# Nanobody variants against a Butyricimonas TlpA family protein disulfide reductase

Target sequence: MSLSDLKGKYVYIDVWATWCGPCNAEIPHLKKLEEEFEGRNIYFVSISCDDSRNAWERFVQVKQLGGIQLHMGGDKSFMEAIRCKGIPRFMLIDQDGKFLNANMPRPSDGKTLEILNALPGL

Starting nanobody (VHH), numbered sequentially along the chain: EVQLVESGGGLVQPGGSLTLSCAASGFSVSDYNMAWYRQAPGKKRELVAYIFINGFPAYMKSVKGRFTISRDNAKNSVYLQMNSLRAEDTAVYYCAANDQFTDDYYWGQGTLVTVSS

Predicted complex (target, then binder):
Amino acid sequence: MSLSDLKGKYVYIDVWATWCGPCNAEIPHLKKLEEEFEGRNIYFVSISCDDSRNAWERFVQVKQLGGIQLHMGGDKSFMEAIRCKGIPRFMLIDQDGKFLNANMPRPSDGKTLEILNALPGL
Amino acid sequence: EVQLVESGGGLVQPGGSLTLSCAASGFSVSDYNMAWYRQAPGKKRELVAYIFINGFPAYMKSVKGRFTISRDNAKNSVYLQMNSLRAEDTAVYYCAANDQFTDDYYWGQGTLVTVSS
């Protein structure tokens, strides 16, 4: 599954890794957003940049992470295309697959919920 | 130095209209996500309208269909057209610039809108 398969809905993207403390601190807040927008016209996609696929898969299962869980799998072109120099990074994609915001507020920020609720068709 | 200066606030009757203007200096509005927020007495500051860099607008539910956010890059300004005003729209309205590469927000001083008979 790739991001291009998600056209038709907004996409909130979380770029993270299992070893990233600040990323892990956002997990409960991301779960809350996912629950708030369940059934609405938005996908929540988490993209891990962990080197170890096994460590990532275990973490996702143990922590019962929601949304769409993807692994970068050594594909560094994604990080370069978004000019991402660090994690956590959050982004918003519109229903046509175009970036609306390459640096969205993190899930724990109250502005995140306000912006998402304001999107047309959401 | 980044500055945002709001104008156009005032007293208006219910059902009336106002246009708020936000003049920016020290940066180009074309490089930022721009927004209008408001704060009513005793309430938290809340998002009213947001316009992404590519011109895509978003609105809080209570103002959809009544308010329109727009951007004029040539005048380096952002506007909020407010129609069909209601008493609950009474607030200080703030212009904001949101940097798409950081989490920083820059705020204006605010302009008071009062909707009263």
């Amino acid at each position: 599954m790739s991001l291009s398969d998600l056209k038709g809905k907004y996409v909130y993207i979380d770029v993270w890794a299992t070893w990233c403390g600040p990323c892990n601190a956002e997990i409960p807040h991301l779960k809350k957003l996912e629950e708030e927008f369940e059934g609405r016209n938005i996908y929540f996609v988490s993209i891990s940049c962990d080197d170890s696929r096994n460590a990532w898969e275990r973490f996702v299962q143990v922590k019962q992470l929601g949304g769409i869980q993807l692994h970068m799998g050594g594909d560094k072109s994604f990080m370069e295309a978004i000019r991402c120099k660090g994690i956590p990074r959050f982004m918003l994609i519109d229903q046509d697959g175009k970036f609306l915001n390459a640096n969205m507020p993190r899930p724990s920020d109250g502005k995140t919920l306000e912006i998402l609720n304001a999107l047309p068709g959401l | 130095e980044v500055q945002l200066v709001e104008s156009g606030g005032g007293l208006v009757q219910p059902g009336g209209s106002l246009t708020l203007s936000c003049a920016a200096s020290g940066f180009s509005v074309s490089d930022y996500n721009m927004a209008w927020y408001r704060q009513a007495p005793g309430k938290k500051r809340e998002l009213v309208a947001y316009i992404f860099i590519n011109g895509f607008p978003a609105y809080m539910k209570s103002v959809k269909g009544r308010f329109t956010i727009s951007r004029d890059n040539a005048k380096n300004s952002v506007y909020l057209q407010m129609n069909s005003l209601r008493a609950e729209d009474t607030a200080v309205y703030y212009c904001a610039a949101n940097d798409q590469f950081t989490d920083d927000y820059y705020w204006g001083q605010g302009t008071l809108v009062t909707v009263s008979s």

All structures and outcomes here are computed, not measured, with each effect judged by comparing predicted interfaces.

## Round 1: N33D + N54D

The pair N33D + N54D, in the binder's CDR1 and CDR2, is strongly disfavored by the calculation relative to the starting design, which is the current lead. Both asparagines sit at the edge of a target loop, N33 grazing target L100 and N101, and N54 grazing target F99 and L100. With the aspartates, the model cannot place the nanobody reliably. Negative charge may be costly beside this partly hydrophobic loop, but the round does not separate the two edits.

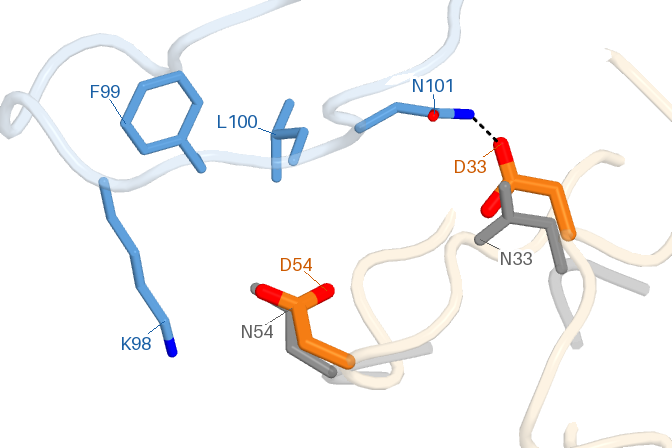
N33D + N54D beside target K98, F99, L100 and N101, with old side chains in gray, new ones in orange and target residues in blue. In every panel, a dashed line is a polar contact in that particular model; the text counts only contacts that most of the models share.

## Round 2: F52H

F52H, in CDR2, is predicted to weaken binding greatly. In the current lead, F52 rests against target L92, L100, N101 and L119, a patch made mostly of leucines. The histidine variant has no dependable binding mode. Histidine keeps a flat ring but is smaller and more polar, which suggests that this patch needs a substantial hydrophobic surface to cover it.

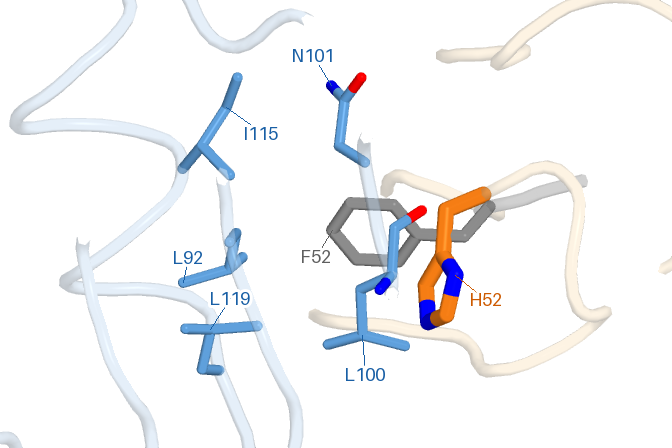
F52H laid onto the earlier design's pose, with target L92, L100, N101, I115 and L119.

## Round 3: T102Y

The CDR3 edit T102Y leaves predicted affinity about the same and is not carried forward. T102 only brushes target N103, whereas Y102 makes a backbone hydrogen bond to it. Binder D103 also ceases to sit near the like charge of target D109. Both changes look helpful, so the contacts do not explain the lack of a gain.

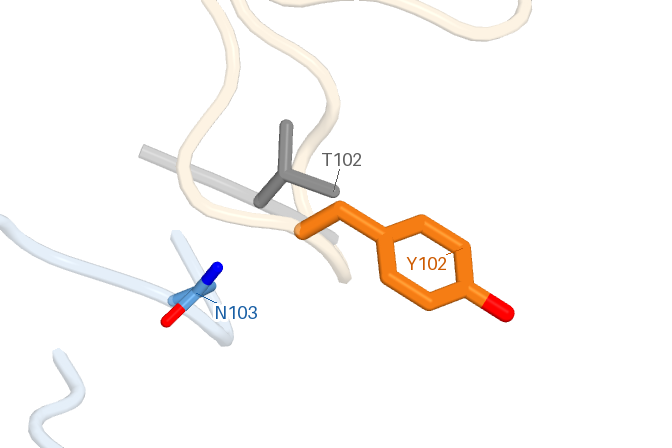
T102Y next to target N103.

## Round 4: Y105G

Y105G, also in CDR3, is predicted to be tolerated, and the current lead stands. The tyrosine lies against K111 on a target helix, while glycine makes no lasting contact. The backbone hydrogen bond from binder F101 to target N103 disappears as well. In this background, neither interaction seems essential.

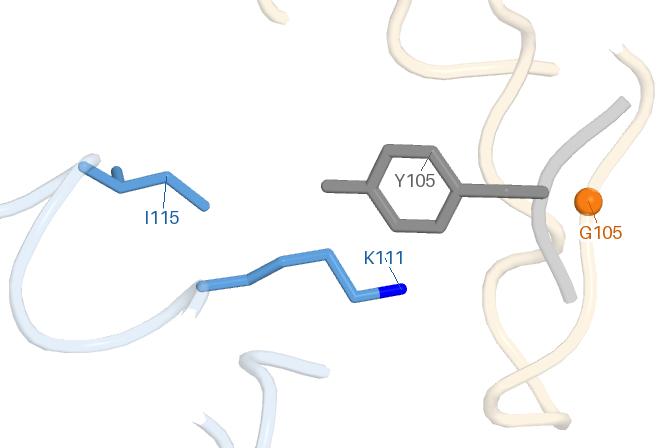
Y105G with target K111 and I115.

## Round 5: A58M

With A58M in CDR2, predicted affinity decreases sharply. The alanine methyl fits against target A118 and L119, right beside the backbone-to-backbone hydrogen bond between binder Y59 and target A118. No trustworthy complex emerges with methionine. The main chains come close here, and a longer side chain probably holds them apart.

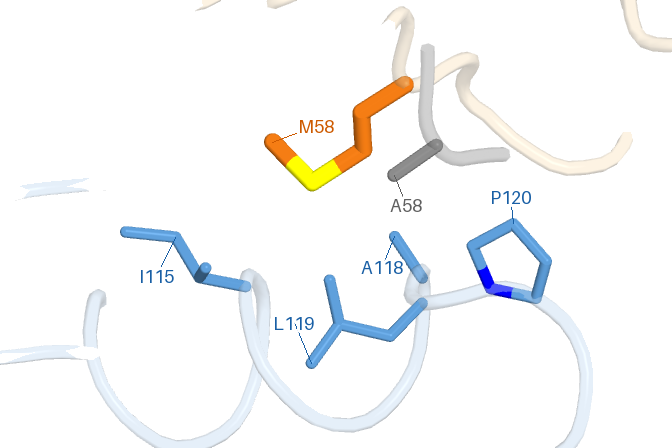
A58M facing target I115, A118, L119 and P120.

## Round 6: N33K + F56M

Together, N33K + F56M are predicted to be severely damaging. In the current lead, N33 lies at the margin of target L100 and N101, and the CDR2 ring of F56 contacts target Y10, L100 and P120. The variant's position on the target is uncertain. A long, charged residue at 33, the loss of a rigid aromatic face at 56, or both could be responsible.

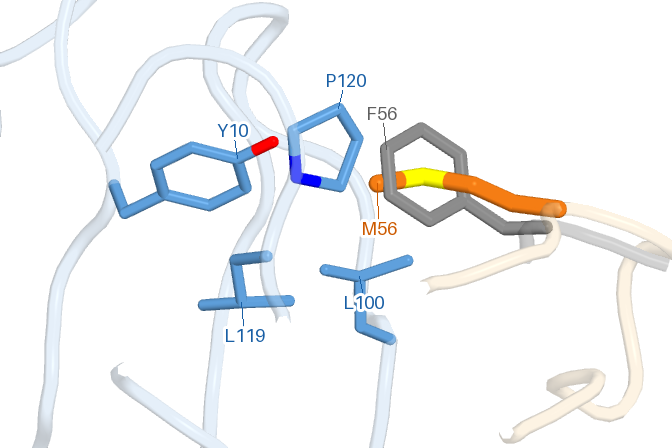
F56M among target Y10, L100, L119 and P120.

## Round 7: N33M

The single edit N33M is heavily disfavored by the calculation. Although N33 makes only glancing contact with target L100 and N101, replacing it with methionine leaves no convincing docked arrangement. Losing so light a contact hardly accounts for the effect, so the added length or reduced polarity is the likelier problem.

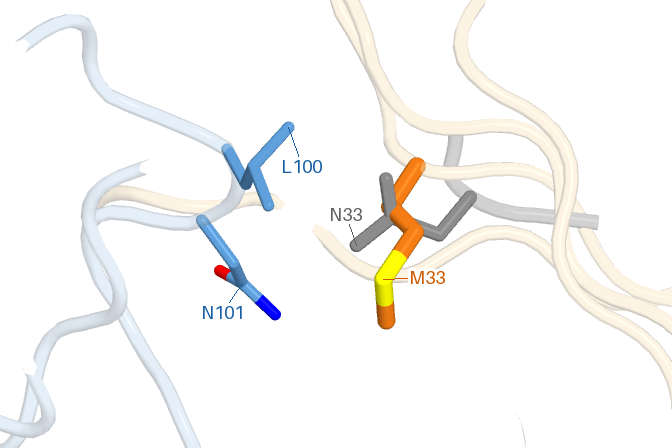
N33M near target L100 and N101.

## Round 8: N33S

N33S is neutral in the calculation, so the current lead keeps its asparagine. Serine forms a hydrogen bond to target N101, which N33 only skims. Elsewhere, binder F101 loses its backbone hydrogen bond to target N103, and binder D103 is no longer close to target D109. Set against methionine, the result suggests that a short, neutral, polar side chain suits position 33.

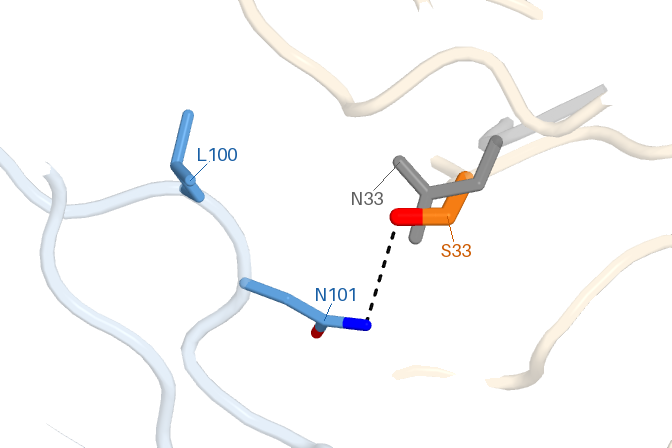
N33S near target L100 and N101.

## Round 9: Y50M

The CDR2 edit Y50M has little effect on predicted affinity and is not kept. Methionine leans on target I115 as tyrosine does, though binder F52 loses touch with target L92. A nonpolar surface against this helical isoleucine appears sufficient, with no evident need for the ring or its hydroxyl.

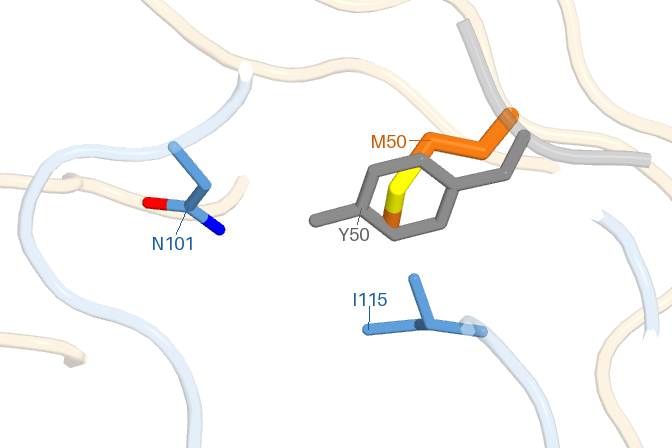
Y50M with target N101 and I115.

## Round 10: A58W

A58W is predicted to weaken binding drastically. The snug fit of alanine against target A118 and L119 gives way to a complex that cannot be modelled with confidence. Flexible methionine and rigid tryptophan fare alike despite both being hydrophobic, which points to a size limit at position 58.

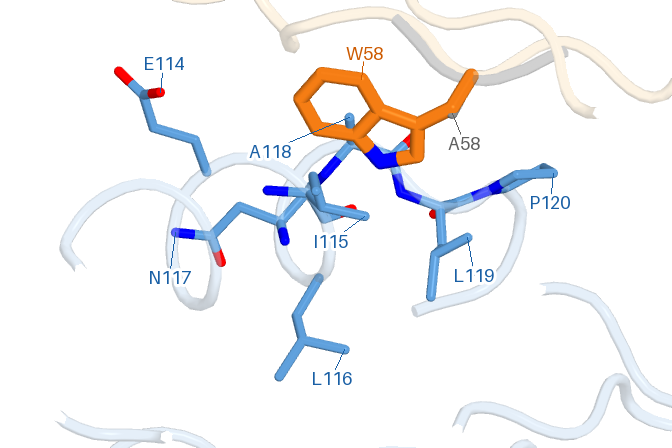
A58W laid onto the earlier design's pose, beside the target stretch from E114 to P120.

## Round 11: F52W

F52W is predicted to be tolerated without a gain, so F52 stays. Tryptophan keeps the contacts with target L100 and L119, trades L92 for I115, and forms a hydrogen bond to target N101. Binder Q100 gains a main-chain hydrogen bond with target A102, and binder F101 settles against that same residue. In exchange, binder F56 loses contact with target L100, and binder A58 with target L119. The patch seems to accept a larger aromatic ring, with gains and losses roughly cancelling.

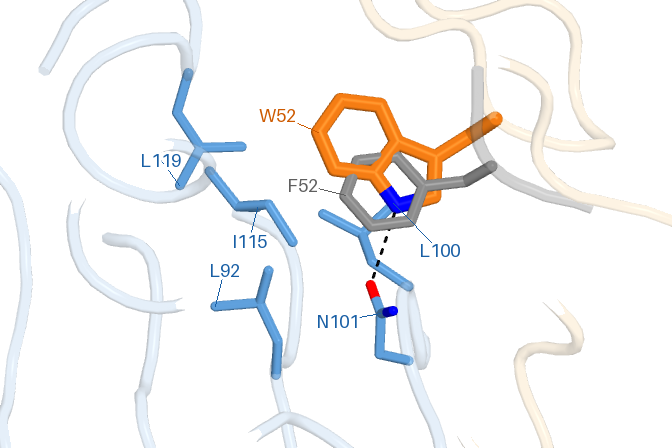
F52W among target L92, L100, N101, I115 and L119.

## Round 12: F56W

With F56W, predicted affinity decreases steeply. F56 lies against target Y10, L100 and P120, and the model finds no reliable placement once tryptophan replaces it. Unlike position 52, this site may lack the room or the shape for a fused double ring.

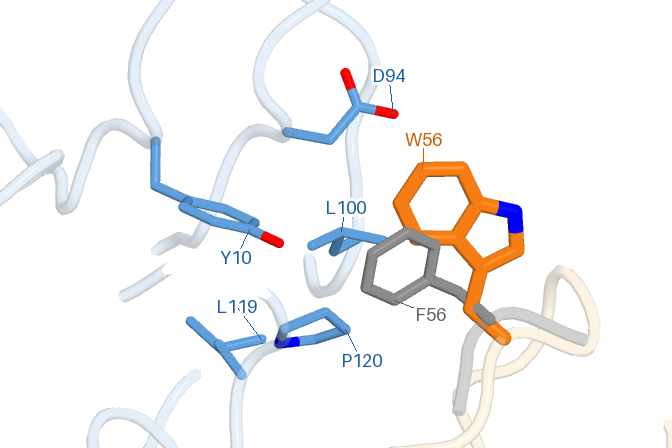
F56W with target Y10, D94, L100, L119 and P120.

## Round 13: F101A

F101A, in CDR3, is favored by the calculation, and the variant becomes the current lead. F101 engages target N103 through a backbone hydrogen bond, which alanine preserves. Its binder neighbor Q100 now both hydrogen-bonds to target N101 and rests against it. The phenyl ring apparently adds little, and removing it may let CDR3 sit better along the target loop.

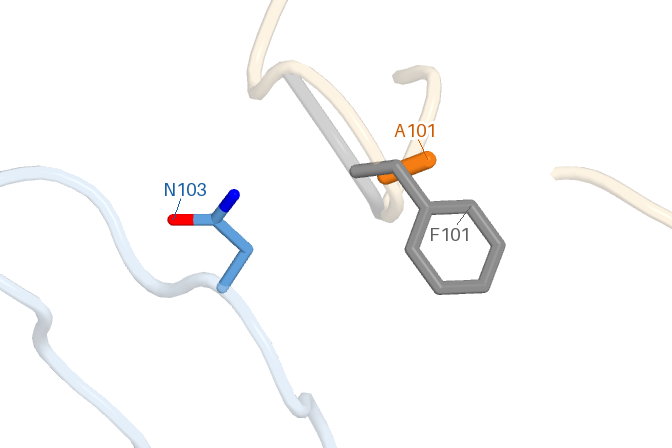
F101A next to target N103.

## Round 14: F56Y + Q100E

F56Y + Q100E is predicted to strengthen binding, and both edits join F101A in the current lead. Y56 retains the ring contacts with target Y10, L100 and P120 and adds a hydrogen bond to Y10, as its new hydroxyl allows. In CDR3, E100 still lies against target N101, but it lacks the glutamine's hydrogen bond to that residue and makes a backbone hydrogen bond to target N103. Neither edit is tested alone, so the gain belongs to the pair.

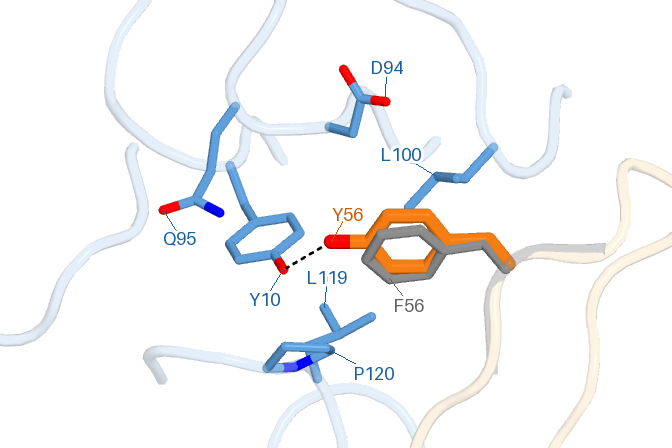
F56Y with target Y10, D94, Q95, L100, L119 and P120.

## Round 15: N54D

On its own, N54D is predicted to be highly damaging. N54 has only a faint contact with target F99 and L100, yet the aspartate variant yields no credible binding mode. The two side chains are nearly the same size, so the likely cause is charge, perhaps the cost of stripping water from a carboxylate beside hydrophobic residues. This edit could be enough to explain round 1, which leaves the effect of N33D unknown.

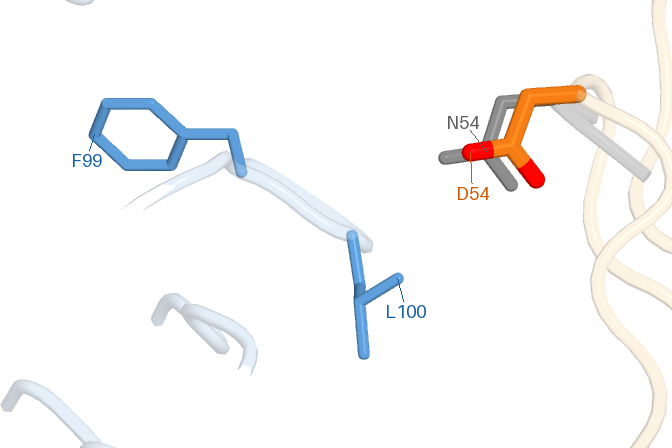
N54D laid onto the earlier design's pose, beside target F99 and L100.

## Round 16: Y105Q

Y105Q is disfavored by the calculation, and the tyrosine is retained. Glutamine still lies against target K111, but the backbone hydrogen bond between binder framework residue L47 and target E114 is lost. Since glycine at 105 is tolerated in the starting design, a simple need for the ring does not fit. The backgrounds differ, and the contacts offer no clear explanation.

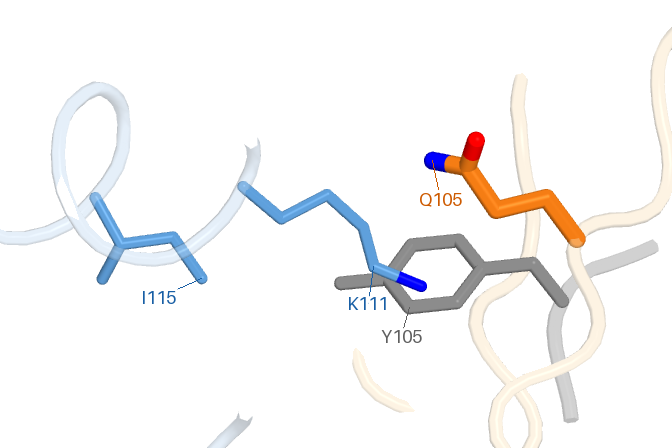
Y105Q with target K111 and I115.

## Round 17: D103N

With the binder's CDR3 edit D103N, predicted affinity increases, and the edit enters the current lead. The aspartate sits near target D109, where like charges would repel. Asparagine removes that charge at similar size and hydrogen-bonds to the backbone of target N103.

Rounds 3 and 8 also lose the close approach to target D109 but show no gain, so the new bond or the outright removal of the charge may matter more than distance alone. The backbone hydrogen bond from binder L47 to target E114 is lost here too, making it a doubtful explanation for round 16.

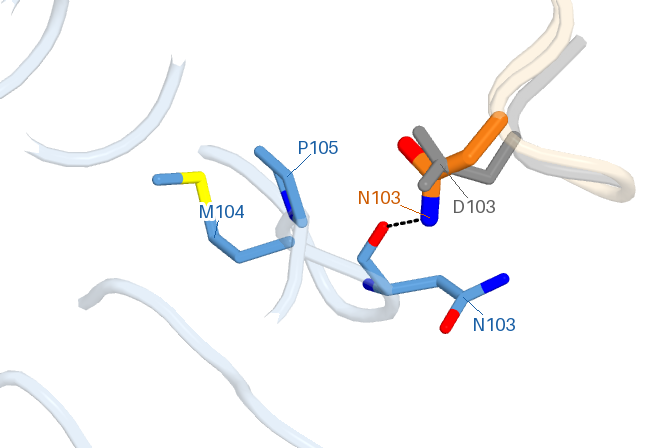
Binder D103N beside target N103, M104 and P105.

## Round 18: N33R

N33R is predicted to weaken binding and is set aside. Where N33 only grazes target N101, arginine lies against it, hydrogen-bonds to it and reaches on to bond with the backbone of target N103. Binder E100 gains a hydrogen bond to the backbone of target A102 but loses its packing against target N101. The added contacts may not repay the cost of confining a long, charged side chain and disturbing CDR3.

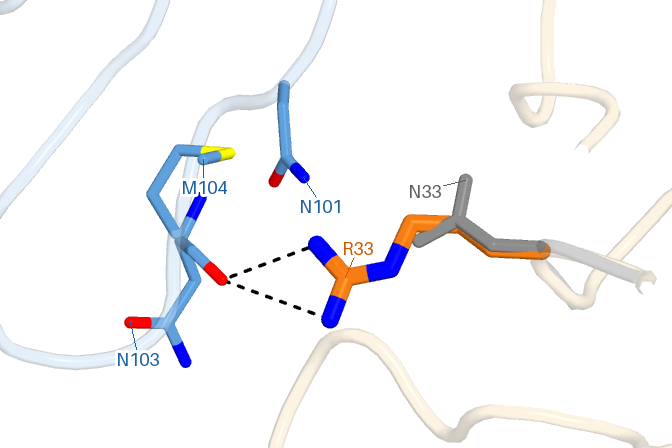
N33R with target N101, N103 and M104.

## Round 19: N103F

The binder edit N103F is disfavored by the calculation, leaving the current lead unchanged. Phenylalanine spreads over target N103, M104 and P105 but gives up the asparagine's hydrogen bond to the target backbone. Binder A101 also loses its backbone hydrogen bond to target N103. Along this part of the loop, polar bonding appears to be worth more than added hydrophobic contact.

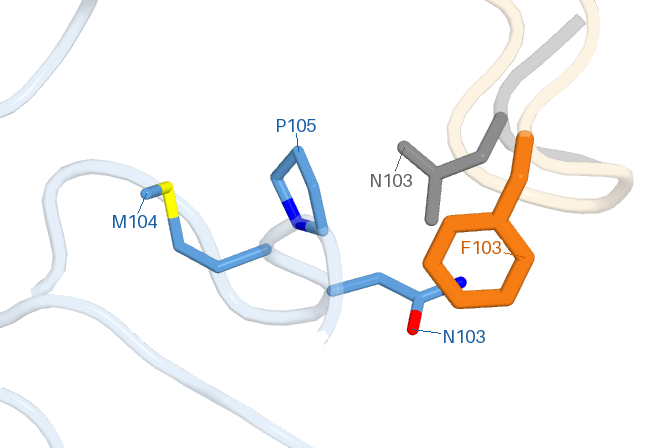
Binder N103F beside target N103, M104 and P105.

## The final lead: F56Y + Q100E + F101A + D103N

The best design of the series carries these four edits and is strongly favored by the calculation over the starting nanobody. Its interface is predicted with confidence.

Final sequence: EVQLVESGGGLVQPGGSLTLSCAASGFSVSDYNMAWYRQAPGKKRELVAYIFINGYPAYMKSVKGRFTISRDNAKNSVYLQMNSLRAEDTAVYYCAANDEATNDYYWGQGTLVTVSS

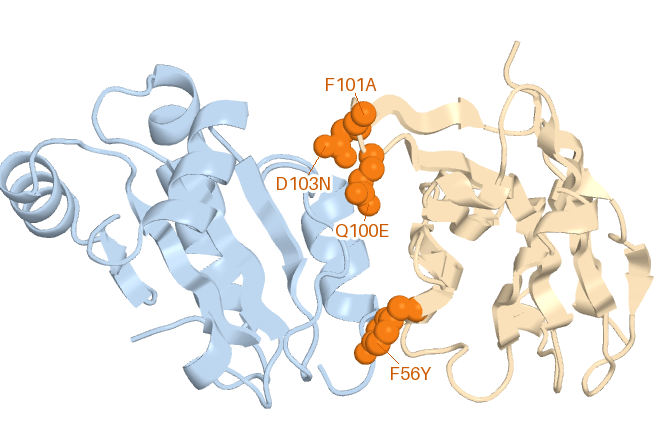
The whole final complex, with the target in pale blue, the binder in pale orange and the side chains that differ from the start as orange spheres.

## What the predictions favor against this target

The predictions favor a hydrophobic center built on CDR2. Binder position 52 needs a large, mostly nonpolar ring over the patch around target L100, I115 and L119, with phenylalanine and tryptophan about equal. Position 56 suits a single ring against target L100 and P120, and tyrosine there adds a hydrogen bond to target Y10. Position 58 is best left as alanine, beside the main-chain bond from binder Y59 to target A118. Binder L47 and either tyrosine or methionine at 50 cover target I115.

In CDR3, the predictions favor hydrogen bonding along the target loop around N101 and N103. The preferred binder residues are alanine at 101, neutral asparagine at 103 and glutamate at 100, the last supported only together with Y56. Position 102 accepts threonine or tyrosine. Tyrosine is a reasonable choice at 105, although the evidence there is mixed.

The binder changes predicted to cost most are histidine at 52, aspartate at 54, tryptophan at 56, bulk at 58 and methionine at 33. Arginine at 33 and aspartate or phenylalanine at 103 are also best avoided. Positions 33 and 54 look peripheral yet are sensitive, and the predictions favor keeping both short, polar and uncharged.